Researcher: The target is Rof, a transcriptional antiterminator from Gammaproteobacteria. Where does the minibinder sit on it?

Target sequence: MTSDYTPISCELYSEYELAIMRGRTLKVRWKDRYGMDRVETLRPTDLRTRRHAEFMIARNQLGQRRVLRLDRIVETQERGEA

Starting binder: MSLVEVGRQRVEAYLRKSSPEDKLREGEGVIVFLYRLRVKADRQGSEEAVEELDELRRLVRRKVIEALAELAQ

In silico complex, binder last:
């Protein structure tokens, strides 16, 4: 049952929920499952919990689905909406 | 009272707000409250409670989005 996931702060979680509610696009920097830095412009659509970890569900500019663990997101910047 | 029952009571109070302004103003706080309950439920090992609290949070998110659309008219 051991999980290396650490819940993010309530303030950060709220920020992501607001982005979903307002249809915002975020420039997201995160560590993938191999520990590599990734940067992509994403429109978050949902936040999900599974097996003690939390995930952002998002789509990139090509419409491809991304699933990111919340505690592996390093930085986000709100972009203007189209 | 279980974590889920606490969450449901809070959501029911939220849904009784009649104006979209109130729903928008209070919705973030309800979502944060439900998130804190979900974190606690997860630490207690109750996946059923986690799922139910996440469903409540998504309901509140939907109501906030509806309120935003109504106010944008």
């Amino acid at each position: 049952m051991t999980s290396d996931y650490t819940p993010i702060s309530c303030e950060l979680y709220s920020e992501y929920e607001l982005a979903i509610m307002r249809g915002r696009t975020l420039k997201v920097r995160w560590k993938d499952r191999y520990g590599m830095d990734r940067v992509e412009t994403l429109r978050p659509t949902d936040l999900r919990t599974r097996r003690h970890a939390e995930f952002m569900i998002a789509r990139n500019q090509l419409g491809q689905r991304r699933v990111l663990r919340l505690d592996r997101i390093v930085e986000t910047q709100e972009r203007g909406e189209a | 009272m279980s974590l889920v029952e606490v969450g449901r009571q809070r959501v029911e109070a939220y849904l009784r707000k009649s104006s979209p302004e109130d729903k928008l103003r209070e919705g973030e706080g309800v979502i944060v409250f439900l998130y804190r309950l979900r974190v606690k439920a997860d630490r207690q090992g109750s996946e059923e409670a986690v799922e139910e609290l996440d469903e409540l949070r998504r309901l509140v998110r939907r109501k906030v989005i509806e309120a935003l659309a109504e106010l944008a008219q």

Modeller: The site spans a helical face, including C10, Y13, S14, E17 and M21, strand residues such as D46, T49 and E54, and nearby loops. The binder meets it with its second and third helices. All structures and binding effects here are computed, not measured.

Researcher: What does I31->F do in the binder's second helix?

Modeller: It is predicted to impair binding. I31 rests against the target's E17 and M21, whereas the mutant cannot be placed reliably. The ring may be too bulky there.

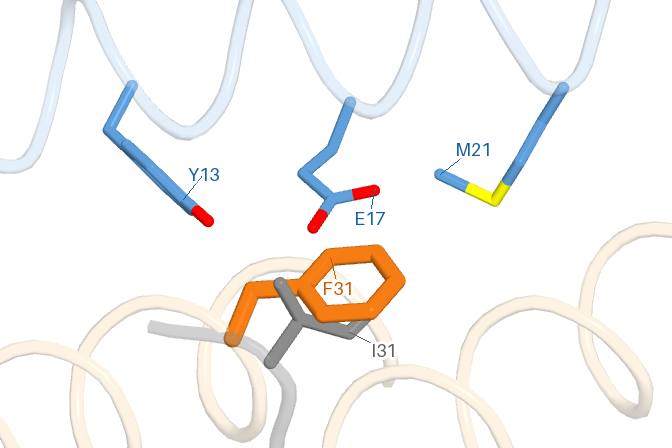
I31->F beside target Y13, E17 and M21, with the old side chain gray, the new one orange and target residues blue. Each close-up shows one of several predicted models, with close polar atoms joined by dashes; the text counts only contacts that most of the models share.

Researcher: And L68->V, in the third helix?

Modeller: This is predicted to impair binding greatly. L68 touches the target's M21 and R22. Valine may be too short to reach them, though the mutant's position is uncertain.

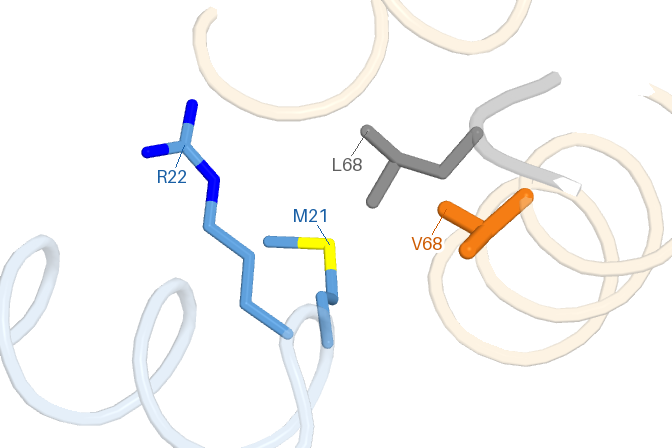
L68->V near target M21 and R22.

Researcher: How does R57->Y fare in that helix?

Modeller: Impaired binding is predicted. R57 forms a salt bridge with target E17 and hydrogen bonds to Y13 and the L47 backbone. Tyrosine contacts only E17, suggesting that arginine's charge and branched tip both matter.

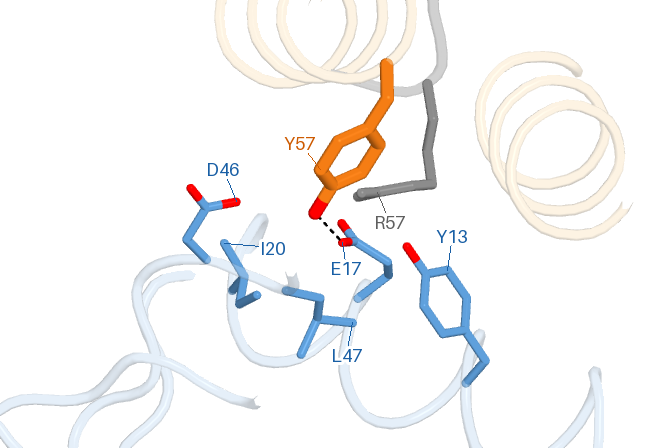
R57->Y among target Y13, E17 and L47.

Researcher: What about V64->W, further along?

Modeller: The replacement is predicted to impair binding. Tryptophan keeps valine's contact with target M21 and adds R22, but binder L68 loses both. The large ring probably displaces its neighbour.

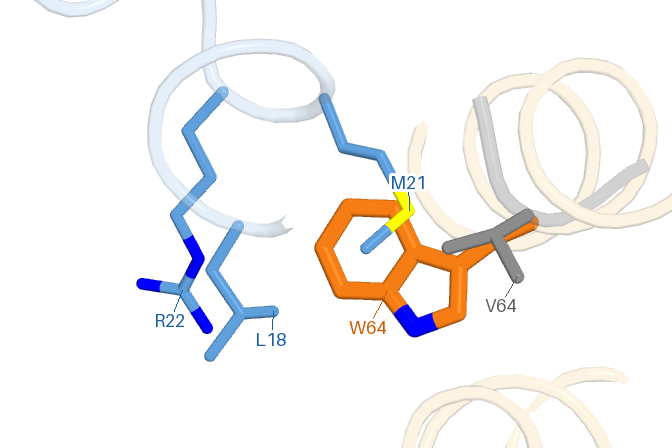
V64->W beside target M21 and R22.

Researcher: And R61->V, a turn earlier?

Modeller: It is predicted to impair binding severely. R61 pairs with the target's acidic E17 and D46 while lying against I20 and M21. The mutant has no dependable placement, plausibly because valine lacks both charge and reach.

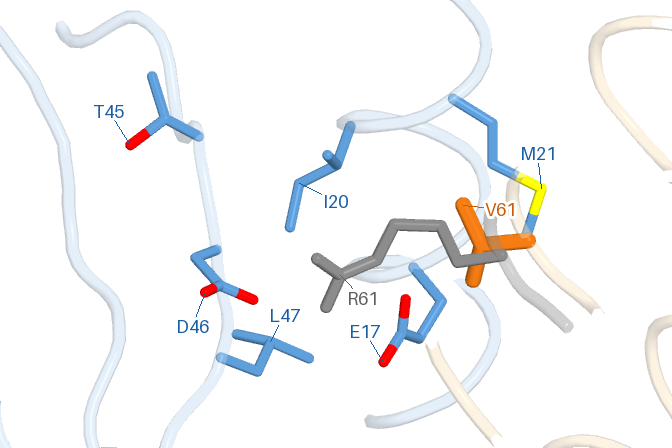
R61->V among target E17, I20, M21 and D46.

Researcher: What happens with L24->F, in the second helix?

Modeller: The prediction is impaired binding. Leucine only grazes target R22, while phenylalanine lies against L18 and R22. Elsewhere, binder Y35 loses its hydrogen bond to target E54, which may outweigh the added contact.

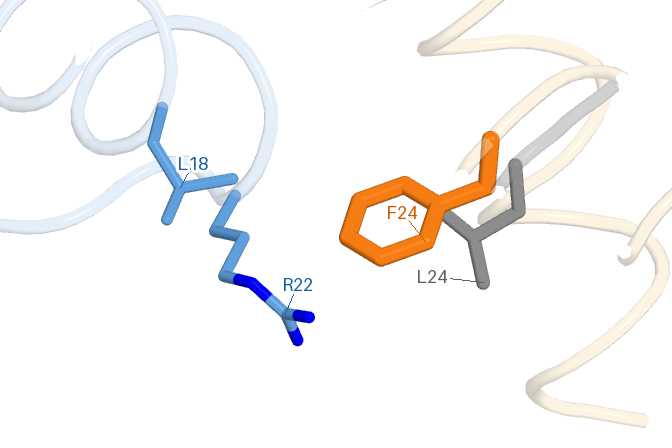
L24->F near target L18 and R22.

Researcher: And R38->Q, in the same helix?

Modeller: This is predicted to improve binding, and the mutant replaces the starting design as the running best. Arginine bonds with target T49 and E54, while glutamine merely brushes Y13 and T49. Binder R58 gains a salt bridge to target D46, which may help, but the local contacts don't explain the gain.

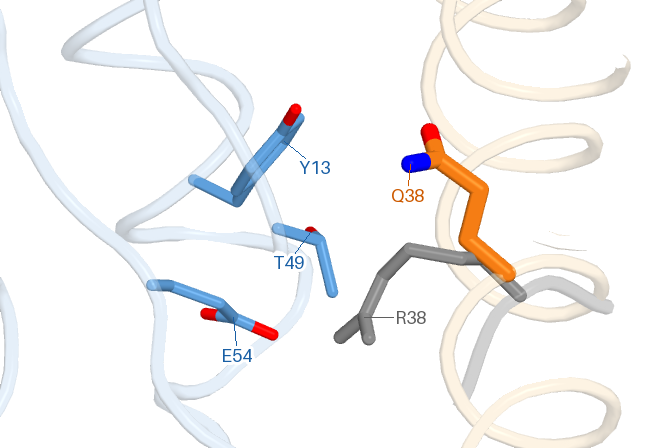
R38->Q beside target Y13, T49 and E54.

Researcher: On that background, what does R61->N do?

Modeller: It is predicted to impair binding greatly, leaving no trustworthy arrangement. Like valine, asparagine cannot reproduce the salt bridges to target E17 and D46, so polarity alone seems insufficient.

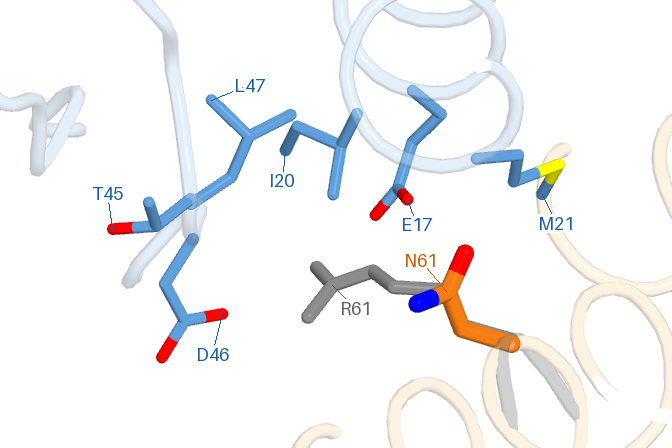
R61->N laid onto the earlier design's pose, near target E17, M21 and D46.

Researcher: What about V32->M, in the second helix?

Modeller: Improved binding is predicted, so it joins R38->Q in the running best. Valine touches only target C10, while methionine also reaches Y13 and S14. Its longer, flexible chain probably covers this surface better.

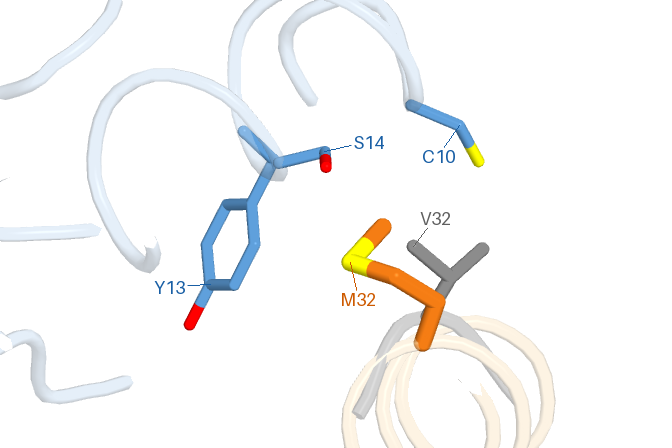
V32->M beside target C10, Y13 and S14.

Researcher: And Q38->A?

Modeller: That is predicted to impair binding sharply. In the running best, Q38 now hydrogen bonds to target T49, while alanine makes no lasting contact. Binder contacts with target P7 and R48 also disappear, so the side chain may help seat the wider interface.

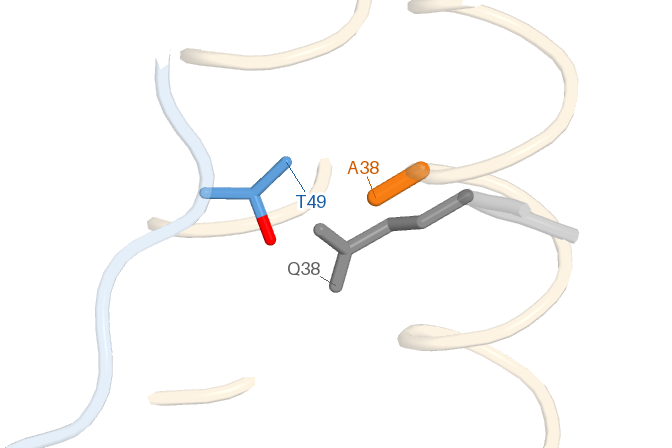
Q38->A near target T49.

Researcher: How does I31->L fare?

Modeller: It is predicted to impair binding greatly. Both isomers touch target E17 and M21, and although binder M32 loses target Y13, the contacts hardly explain so large an effect. Since phenylalanine also fares worse, isoleucine's particular shape may matter.

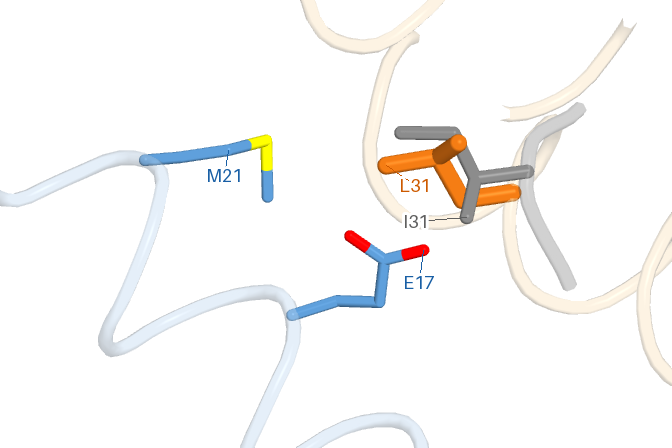
I31->L beside target E17 and M21.

Researcher: What does Y35->I do in the second helix?

Modeller: This replacement is predicted to impair binding. Tyrosine hydrogen bonds to the target's I8 backbone and E54. Isoleucine sits against C10, Y13 and S14, but its side chain can make neither bond, which is the likely cost.

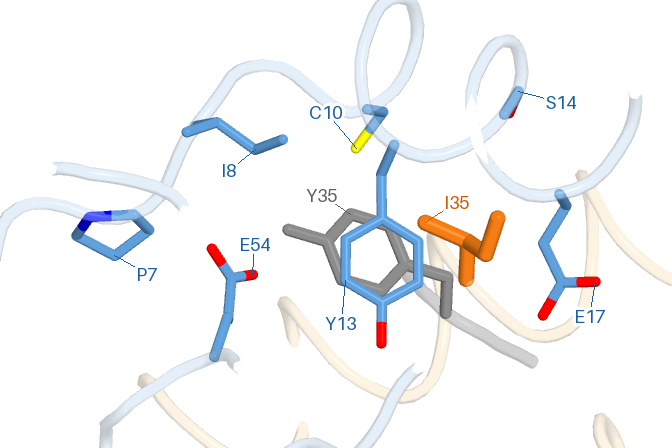
Y35->I among target I8, C10, Y13, S14 and E54.

Researcher: And E28->L + Y35->R, both in that helix?

Modeller: Together they are predicted to improve binding, and both enter the running best. L28 trades a hydrogen bond to target S14 for packing against it, and still touches L18. R35 keeps the bond to the target's I8 backbone and makes a salt bridge with E54, where tyrosine has a hydrogen bond. Either replacement could be responsible. Binder Q38 loses its bond to target T49, so that bond seems dispensable here.

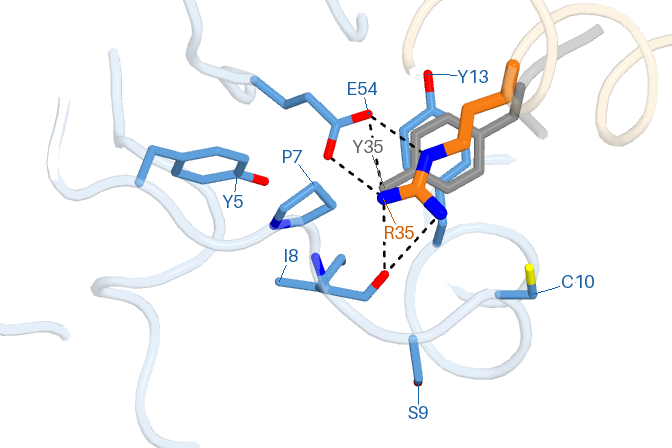
Y35->R among target I8, Y13 and E54.

Researcher: What about R35->S?

Modeller: Greatly impaired binding is predicted. Serine still touches target Y13 but appears too short to reach the I8 backbone or E54. Binder R57 also loses packing against target Y13 and L47.

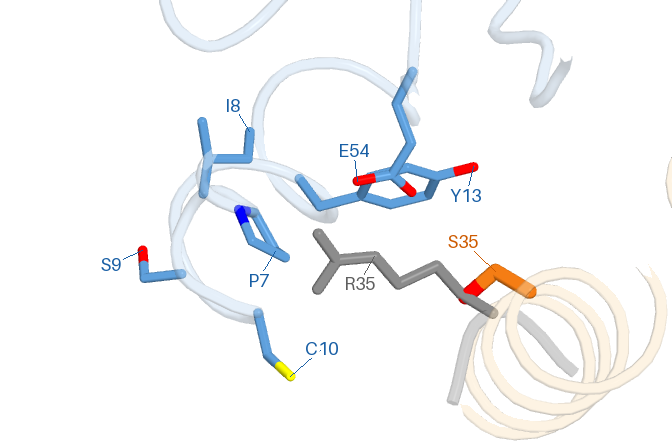
R35->S near target I8, Y13 and E54.

Researcher: And M32->R + V64->F?

Modeller: The pair is predicted to impair binding. R32 keeps target C10 and hydrogen bonds to S14, but gives up Y13. F64 stays on target M21 while binder L68 loses it, echoing the tryptophan mutant. Their separate effects are unknown.

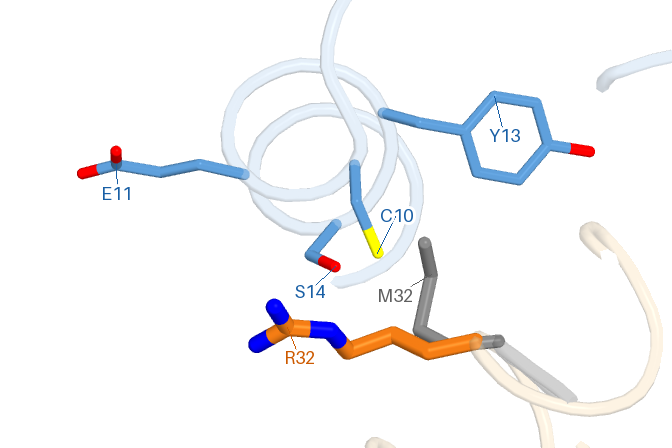
M32->R beside target C10, Y13 and S14.

Researcher: What does D54->Y do in the binder's third helix?

Modeller: Predicted binding is essentially unchanged, and the running best keeps D54. Aspartate pairs with target R48 and hydrogen bonds to the T49 backbone. Tyrosine instead bonds to D46 and lies against R48, while binder E51 takes over the salt bridge. The gains and losses may cancel.

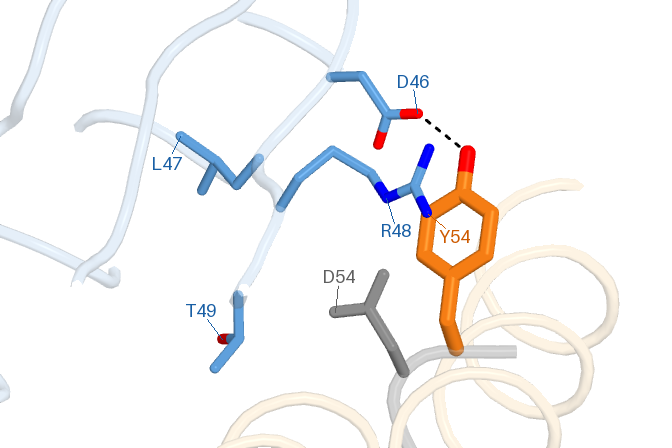
D54->Y among target D46, R48 and T49.

Researcher: How about R35->W?

Modeller: It is predicted to impair binding. Tryptophan covers target P7, C10 and Y13 but forfeits the bonds to I8 and E54. Extra packing apparently doesn't make up for them.

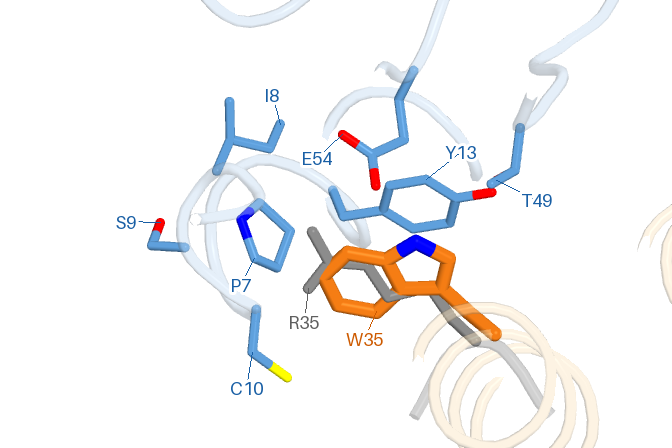
R35->W among target P7, I8, C10, Y13 and E54.

Researcher: And R35->M + R58->K?

Modeller: This mutant is predicted to impair binding severely. M35 retains only target Y13. In the third helix, R58 lies against target R48 despite their like charges, whereas lysine just skims D46. The lost bonds at position 35 plausibly contribute, but neither replacement is isolated.

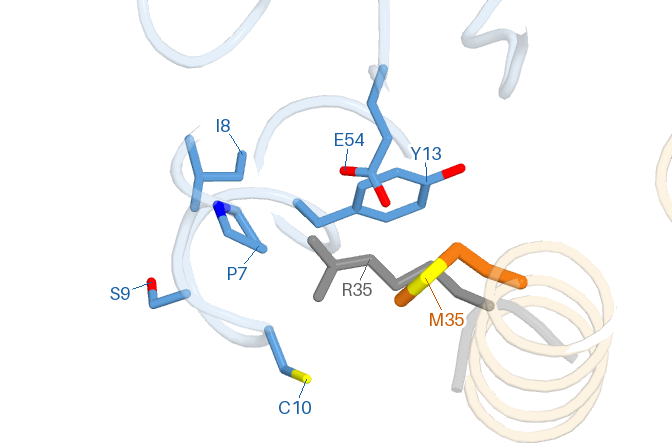
R35->M near target I8, Y13 and E54.

Researcher: What about R35->E + R58->T?

Modeller: The combination is predicted to impair binding greatly. E35 loses the bond to target I8 and puts a negative charge beside target E54, probably repelling it. T58 makes no persistent contact, and binder D54 loses its links to target R48 and T49. Either replacement may contribute.

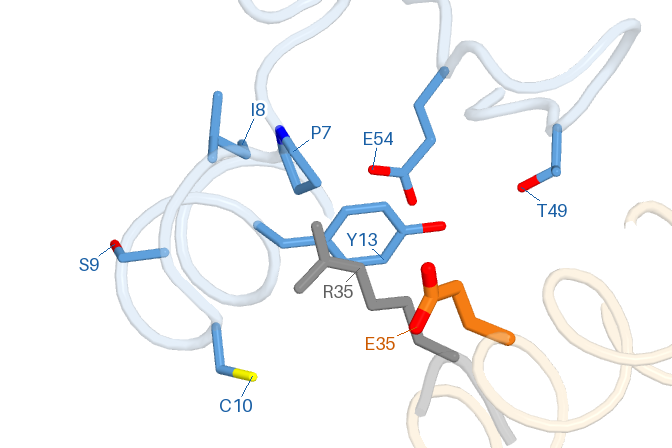
R35->E beside target I8, Y13, T49 and E54.

Researcher: Which design is best overall?

Modeller: The one carrying E28->L + V32->M + Y35->R + R38->Q. It is predicted to improve binding greatly over the start, with a confidently modelled interface.

Its sequence: MSLVEVGRQRVEAYLRKSSPEDKLREGLGVIMFLRRLQVKADRQGSEEAVEELDELRRLVRRKVIEALAELAQ

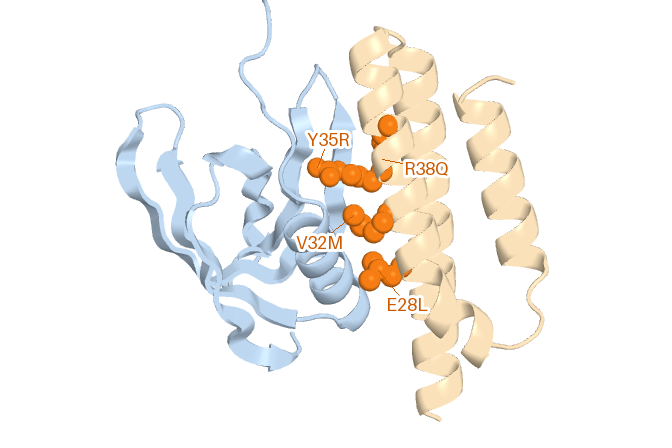
The whole final complex, with the target pale blue, the binder pale orange and side chains that differ from the start as orange spheres.

Researcher: So what does this target want from a binder?

Modeller: The predictions favor long, positive side chains facing its acidic residues: binder R57 at target E17, R61 at E17 and D46, and R35 at E54. Position 35 does best with a donor that reaches both the target's I8 backbone and E54, as arginine and tyrosine do.

Along the target's helical face, they favor well-fitted nonpolar residues. Binder M32 covers target C10, Y13 and S14, while binder I31, V64, I65 and L68 surround target M21. Binder L28 has support only together with R35. At binder position 38, glutamine is preferred to arginine or alanine, and position 54 accepts aspartate or tyrosine.

They disfavor aromatic replacements at binder positions 24, 31, 57 and 64, shorter side chains at 61 or 68, and losing the polar bonds at 35. Even leucine for isoleucine at 31 is predicted to be costly, and touching more of the target does not by itself improve predicted binding.